# Fitting a minibinder to a DUF1398 domain

The surface this binder covers is rich in aromatic and other greasy side chains, set in strands and a helix, beside an exposed stretch that mixes tyrosines with acidic residues. It belongs to a DUF1398 domain-containing protein from Planctomycetia. Every structure and effect described here is computed, and none has been confirmed by experiment.

Target sequence: MKRLMGITYKDWVVKFGLDPKKHYHSEDSKRGFSFFIETNEFLFIDEVLASINIYNFPAASNIPGFVFPVETGFEKLLAILAAEGIDWELYQEYSYEHWVVIKLLQQGLLYEFQFDFDDHTLKLQRVRLERDRDRI

Starting binder, 89 residues: RRRRRFRFFRRFDRRRRGSPGFRRRFRGFLAELRSAVAELKETNDAELALRFVQFLHERYGLPIEFVKILMRVLLIDNGGSLEVIEALR

Computed backbone of the complex, before any changes:
């Protein structure tokens, strides 16, 4: 996943044998569009892959280079990360009330959890990788 | 005629996060939570842990279970005692 950041749309569709006409423009479509694979989003800005947003966790295994644990339970995921030796931190920059984000330190992946008021647990809502802002 | 449903485009910058007031209060919560975890590492006091949970709940208006989850996670990450961690379940 991380080595895909900055790939051009043209090279990406060729590399993975995808239909180059299957993309969707956002409300800010002048510079950006998305390509969806089973609900999971590949966002291109100025024809370059800028972010990958994973919402459909069972389908995440179909994303090239995504080999990381997916568990919707917060404490179960952290136990798996520990068992696999994957370093993480509470990512304070994106965390706020009822929304907890952890960052995998080596991979740069953001796991985003929302507090579920019905069962009082943190539930995984999104796994995200964004292009490094300092290199825009 | 098919309407394309877009996920709302989110700019590369992070301007759409919560308001500055919510973020400042949450930073304050996290700072006090980390301080509580540090003290619990030193004391291994399960009753004190529950008092910290109640205090943070009341001060920041966060659900008790939310505070407990984060406290447990930070204790586990920092080598806190199992006795304190289990008291927070």
């Amino acid at each position: 996943m991380k080595r895909l950041m900055g790939i051009t749309y043209k090279d990406w569709v060729v590399k993975f044998g995808l239909d180059p006409k299957k993309h969707y423009h956002s409300e800010d479509s002048k510079r950006g569009f998305s390509f969806f694979i089973e609900t999971n989003e590949f966002l291109f800005i100025d024809e370059v892959l800028a972010s990958i947003n994973i919402y459909n966790f069972p389908a995440a295994s179909n994303i090239p280079g995504f080999v990381f644990p997916v568990e919707t339970g917060f404490e179960k995921l952290l136990a798996i990360l520990a068992a696999e030796g994957i370093d993480w931190e509470l990512y304070q920059e994106y965390s706020y009330e009822h929304w907890v984000v952890i960052k995998l330190l080596q991979q740069g992946l953001l796991y985003e959890f929302q507090f579920d008021f019905d069962d009082h647990t943190l539930k995984l809502q999104r796994v995200r990788l964004e292009r490094d802002r300092d290199r825009i | 005629r098919r309407r394309r449903r877009f996920r709302f485009f989110r700019r590369f910058d992070r301007r759409r996060r919560g308001s500055p007031g919510f973020r400042r209060r949450f930073r304050g919560f996290l700072a006090e939570l980390r301080s509580a975890v540090a003290e619990l590492k030193e004391t291994n006091d399960a009753e004190l842990a529950l008092r910290f949970v109640q205090f943070l709940h009341e001060r920041y208006g966060l659900p008790i279970e939310f505070v407990k989850i984060l406290m447990r996670v930070l204790l586990i990450d920092n080598g806190g005692s199992l006795e304190v961690i289990e008291a927070l379940r």

In the starting model, the binder's second helix lies along target Q92 to E97, while its fourth helix covers target F74, W88, V100, F115 and L122. Each candidate is made from the best design so far, called the template, and compared with it. Edits always refer to the binder.

## The second helix and its neighbours

Is the binder improved by F26M, R34L and L70F? It appears not; predicted binding worsens sharply. In the template's second helix, F26 lies against target S95, Y96 and E97, and R34 hydrogen-bonds to target Q92. In the fourth, L70 touches target V100. The edits remove a ring, remove a hydrogen-bond donor and add bulk, but the candidate has no reliable placement to show which matters. The template stays.

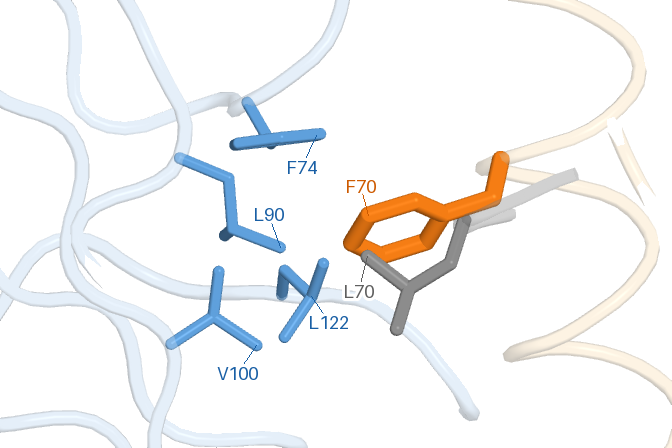
L70F near target F74, L90, V100 and L122, with the old side chain gray, the new one orange and target residues blue. Dashes in these pictures mark polar contacts in a single prediction; the text follows the consensus of the predictions, so the two can differ.

Do F9L, R25E, L30F and L62F reduce affinity? Yes, predicted affinity falls steeply, and again no trustworthy complex emerges. Binder F9 has no stable contact to lose, but R25 forms a salt bridge with target E97, which a glutamate would be expected to repel. Phenylalanines might also crowd the places where L30 meets target L90 and Q92 and where L62 meets target E97. These edits are dropped.

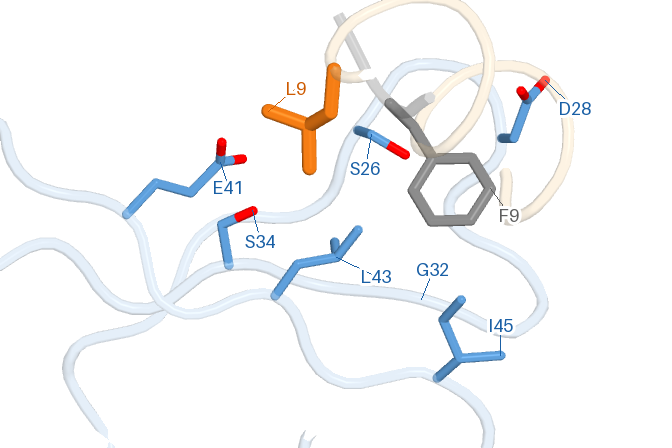
F9L near target S34, E41, L43 and I45, with the candidate laid onto the template's pose.

## The first helix and nearby loops

Should R7V, F9Y, R23Y and R27Y count as a gain? No, the candidate is predicted to lose binding. The binder shifts, and V7 gives up the arginine's contact with target F36, while Y9 reaches target F36 and Y55. Binder Y27 still touches target Q92, but Y23 rests on target Y96 in place of hydrogen-bonding to the backbone of target E93. New aromatic contacts may be poor compensation for that bond. The template is unchanged.

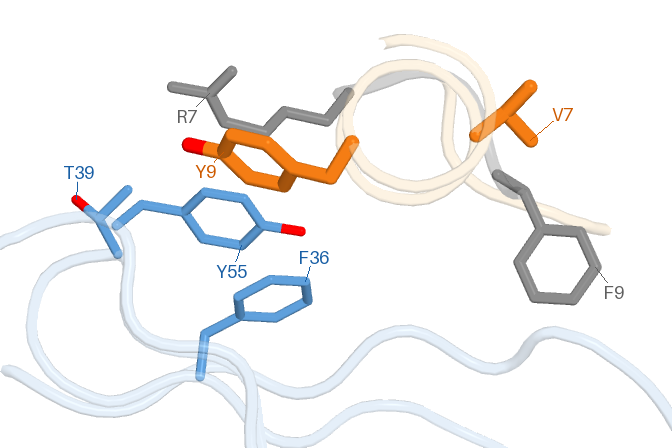
F9Y and R7V beside target F36, T39 and Y55, with the old binder laid onto the new pose.

Do F6R and F22R improve the binder? It appears so; predicted binding strengthens. Loop residue 6, previously without a stable contact, now makes a backbone hydrogen bond with target D28. In the second helix, F22 merely rested on target E97, whereas R22 forms a salt bridge with it and hydrogen-bonds to target Y96. Positive charge plausibly suits these acidic neighbours, though the pose also moves and neither edit is tested alone. Both enter the template.

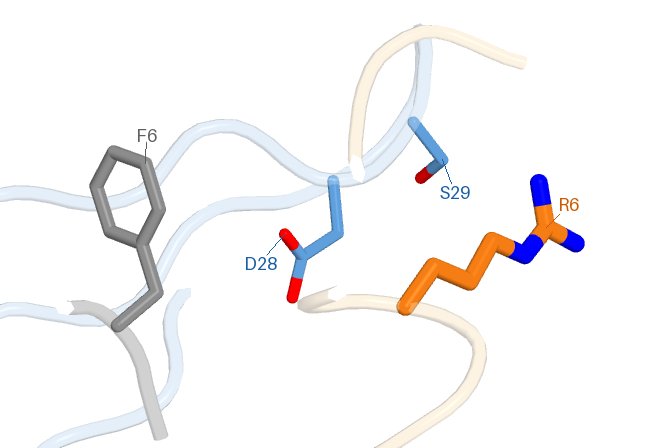
F6R beside target D28 and S29, with the old binder laid onto the new pose.

## Around the fourth helix

Do R15M, P63D and F66D weaken binding? Yes, the predicted loss is large, and the binder cannot be placed with confidence. Binder R15 only grazes target Y96, but P63 sits against target H98, F115 and F117, and F66 against target H98, V100, F115 and L122. Aspartates would have to shed water to enter this greasy patch, a likely reason for the loss. None of these edits is kept.

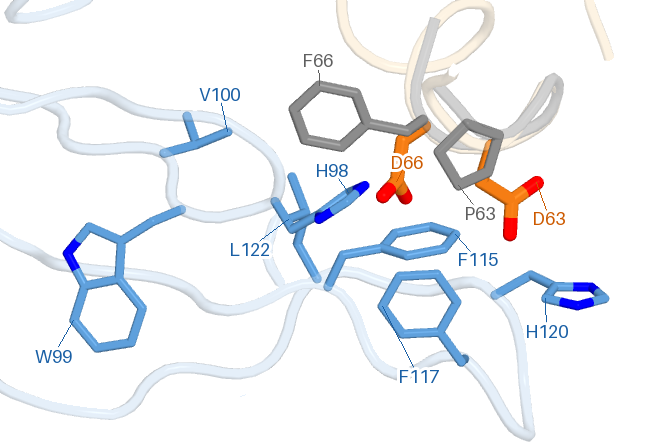
F66D and P63D among target H98, V100, F115, F117 and L122, with the candidate laid onto the template's pose.

Do R27Q, A31D and V73A amount to a gain? Yes, binding is predicted to improve. Where R27 only brushed target Q92 and E93, the amide of Q27 hydrogen-bonds to Q92, with bonding to its backbone too. Position 31 goes from no stable contact to a faint one with target Q92. The smaller A73 keeps target F74 but releases L78 and W88. As the pose adjusts, binder R23 and R34 regain their bonds to target E93 and Q92, so a better-seated second helix may explain the gain. All three edits carry forward.

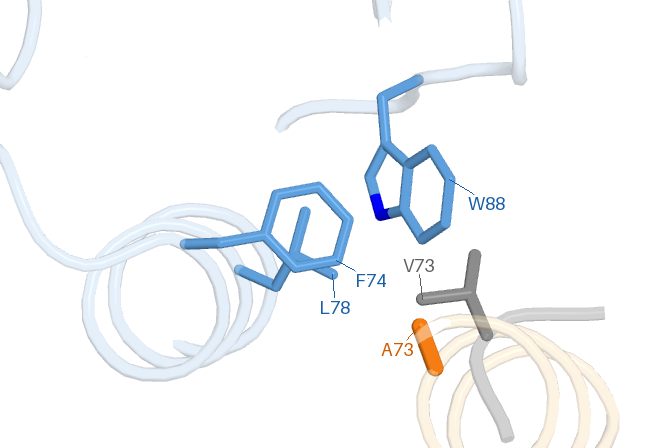
V73A beside target F74, L78 and W88.

Is the binder improved by D31N and E65F? It appears not; predicted binding worsens. Binder N31 skims target Q92 as the aspartate did, and F65, in the fourth helix, meets the same target F115 and H120 as the glutamate. Each edit removes a negative charge, but the contacts offer no clear explanation. The template stands.

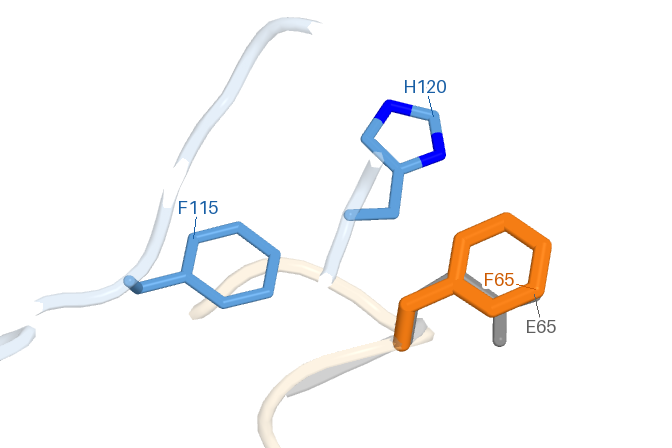
E65F beside target F115 and H120.

## The loop after the first helix

Do F12Y, R15E and G18R reduce affinity? No, predicted affinity seems steady. None of the original residues holds a stable contact. Afterwards, binder Y12 reaches target W99, E15 brushes target Y96, and R18 remains unengaged. These peripheral touches seem to add little, and the edits are set aside.

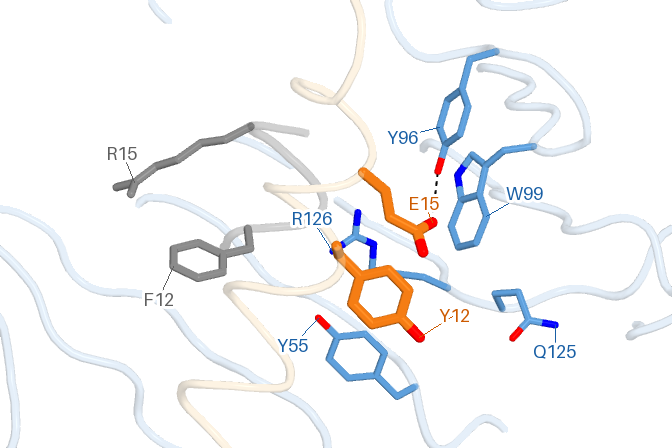
F12Y and R15E near target Y55, Y96 and W99, with the old binder laid onto the new pose.

Should D13F, R17H and L30E be considered a gain? No, they are predicted to cost binding. Binder H17 hydrogen-bonds to target W99, where the arginine only grazed target Y96, but F13 forfeits the aspartate's salt bridge with target R126. Binder E30 keeps the leucine's neighbours, bringing a charge against greasy target L90, and binder Q27 and R34 lose their bonds to target Q92. These losses probably outweigh the new bond, and the template stays.

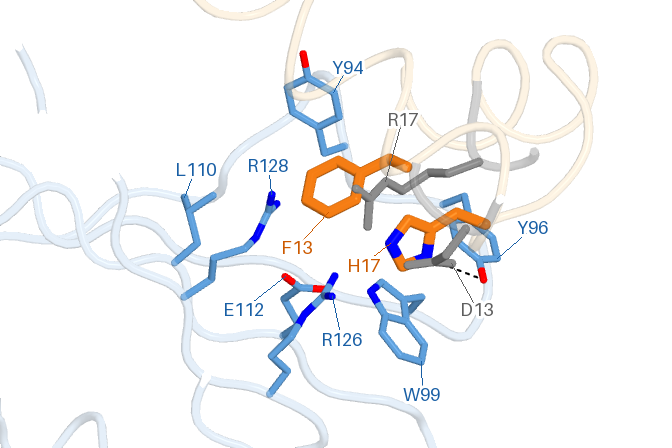
D13F and R17H near target Y94, W99, R126 and R128, with the old binder laid onto the new pose.

## The target stretch from Q92 to E97

Do F26Y and D31A make a better binder? It appears not; modelled binding weakens. Binder Y26 keeps the phenylalanine's contacts and adds a hydrogen bond to the backbone of target Y96, while A31 loses the aspartate's faint touch on target Q92. The pose shifts, separating binder R34 from target Q92 and binder L62 from target E97. One new bond may not repay disturbances elsewhere. Neither edit is kept.

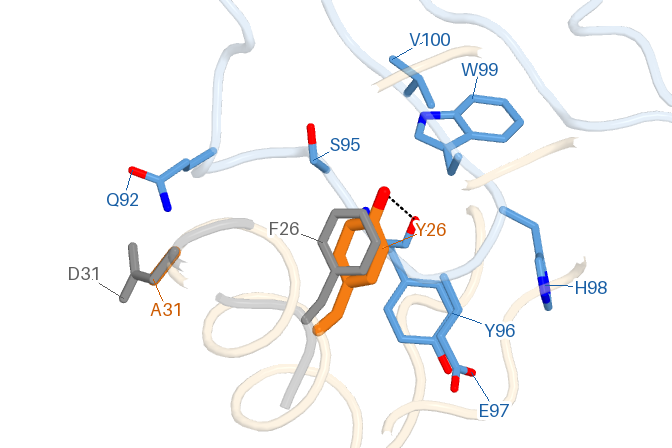
F26Y and D31A along target Q92, S95, Y96 and E97.

Do R10K, R17T, F26M and E65Y lower affinity? Yes, predicted affinity drops greatly. Binder K10 loses a faint contact with target F36 and Y55, T17 settles against target Y96, and Y65 keeps the glutamate's neighbours. Binder M26 retains target S95 and Y96 but no longer reaches E97, perhaps for want of a broad ring. Binder D13 also loses its salt bridge, and binder Q27 its bond to the backbone of target Q92, so the cause may be shared. The template holds.

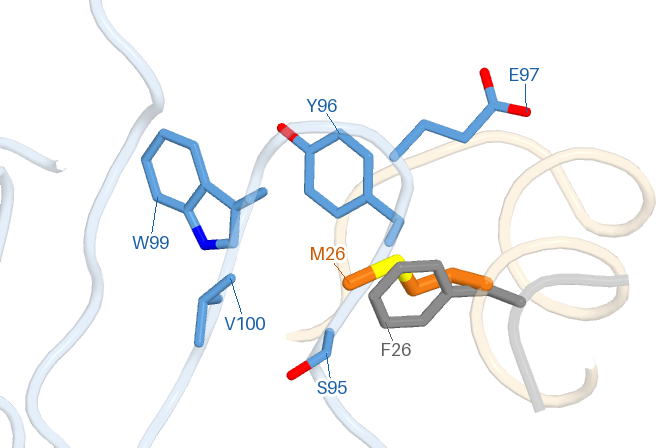
F26M beside target S95, Y96 and E97.

Do F26L and R34W qualify as a gain? No, predicted binding declines. Like methionine, leucine at 26 misses target E97, and W34 abandons the arginine's bond to target Q92. Binder R25 gains a salt bridge to target E97, but R22 loses its own, and binder R23 and Q27 lose their bonds to the target backbone. The second helix seems less securely seated, and both edits are dropped.

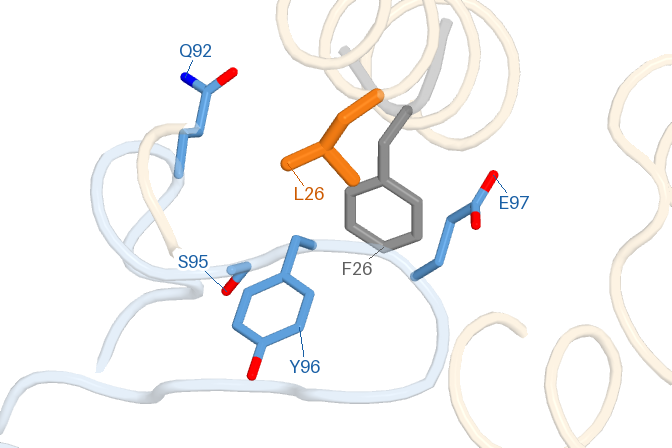
F26L beside target Q92, S95, Y96 and E97.

## The rim of the greasy patch

Is the binder improved by R17Y, L62I and L74E? It appears not; predicted binding is much worse. Binder Y17 leans more fully on target Y96 than the arginine did, but I62 loses the leucine's contact with target E97. Binder L74 only brushed target W88 and L90, and its replacement presses an acid against L90. That mismatch, or isoleucine's different branching, may explain why binder P63, I69 and L70 also lose contacts. The template is retained.

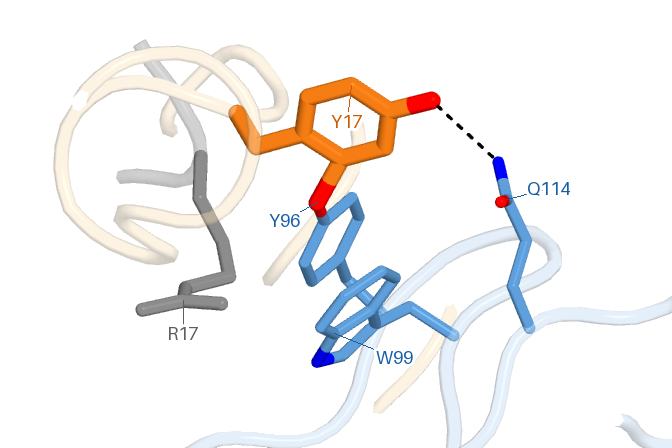
R17Y near target Y96, W99 and Q114, with the old binder laid onto the new pose.

Do P63F and L74F reduce affinity? No, computed affinity barely moves. Binder F63 keeps proline's contacts with target H98, F115 and F117 and adds a backbone hydrogen bond to H98. At binder position 74, phenylalanine meets target L90 more fully than leucine did. Both places seem to tolerate a ring, but with no net benefit the edits are left behind.

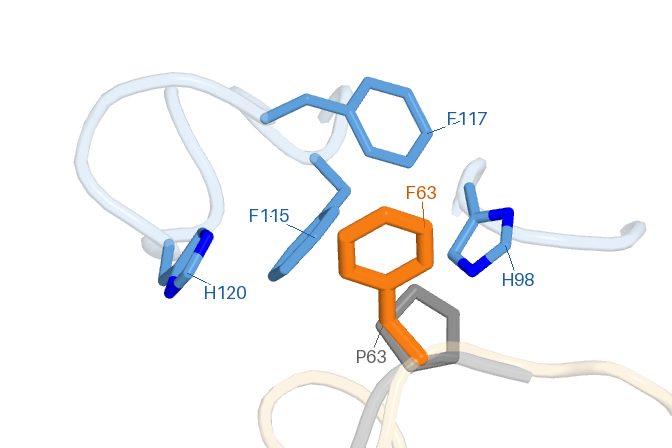
P63F beside target H98, F115, F117 and H120.

## Polar positions along the edges

Should R11K and R23K count as a gain? No, the predicted effect is neutral. Neither residue at binder position 11 makes a stable contact, and K23 preserves the arginine's bond to the backbone of target E93. Either long, positive donor appears adequate there. The template keeps its arginines.

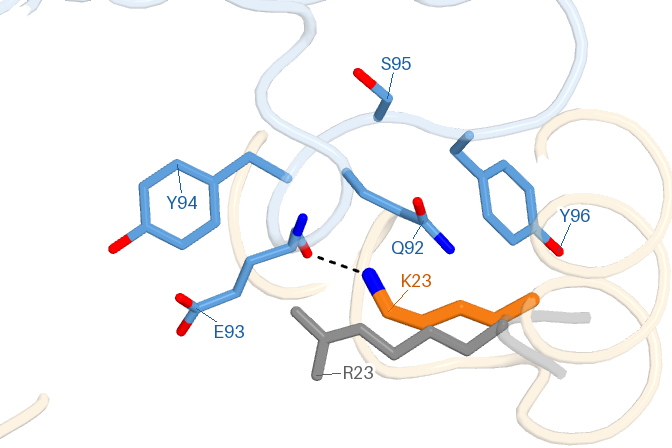
R23K beside target Q92, E93 and Y94.

Do R6H, R10H, F12Y and P63H improve the binder? It appears so; predicted binding strengthens. Positions 6 and 12 lacked stable contacts, and now H6 meets target F36 and Y12 meets target I45, while H10 loses the arginine's faint touch on target F36 and Y55. Binder H63 makes a backbone hydrogen bond with target H98, keeps F115 and F117, and reaches H120. A polar ring may suit this mixed rim. Yet F12Y and the same backbone bond each appeared in neutral candidates, so credit belongs to the set, which becomes the template.

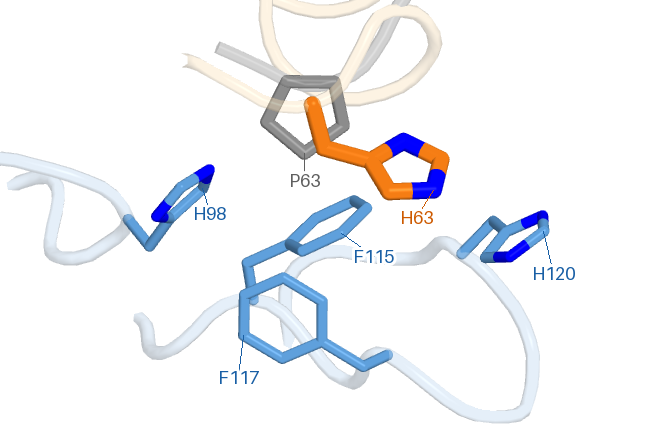
P63H beside target H98, F115, F117 and H120.

## What this surface asks of a binder

That candidate is the best overall, with a confidently modelled interface and far better predicted binding than the start. It carries F6H, R10H, F12Y, F22R, R27Q, A31D, P63H and V73A.

Its sequence: RRRRRHRFFHRYDRRRRGSPGRRRRFQGFLDELRSAVAELKETNDAELALRFVQFLHERYGLHIEFVKILMRALLIDNGGSLEVIEALR

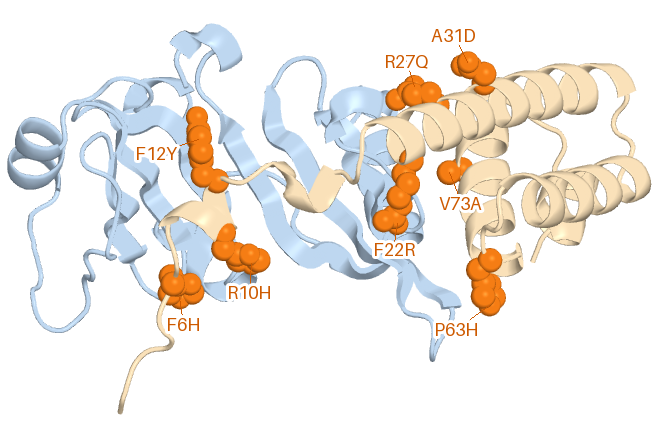
The whole final complex, with the target pale blue, the binder pale orange and side chains that differ from the start as orange spheres.

Because edits always come in groups, advice on single positions is inference. The predictions favor a hydrophobic face on the fourth helix, with binder F66, I69, L70 and a small A73 covering target F74, V100, F115 and L122. Histidine at 63 and a greasy residue at 74 suit its rim. Binder R72 and R89 pair with target E75, although no edit tests them.

Along the second helix, the predictions favor arginine at 22 for target E97, arginine or lysine at 23 for the backbone of target E93, and phenylalanine at 26 across target S95 to E97. Binder Q27, L30, D31 and R34 are the favored set near target Q92, though Q27's bonds do not persist in the final model.

The predictions disfavor acids at binder positions 30, 63, 66 and 74, beside greasy target residues, and at 25, beside target E97. Every candidate that replaces binder R17, F26, R34, L62 or E65 also fares worse. Extra contacts appear worthwhile mainly when the greasy patch stays covered and the second helix keeps its polar anchors.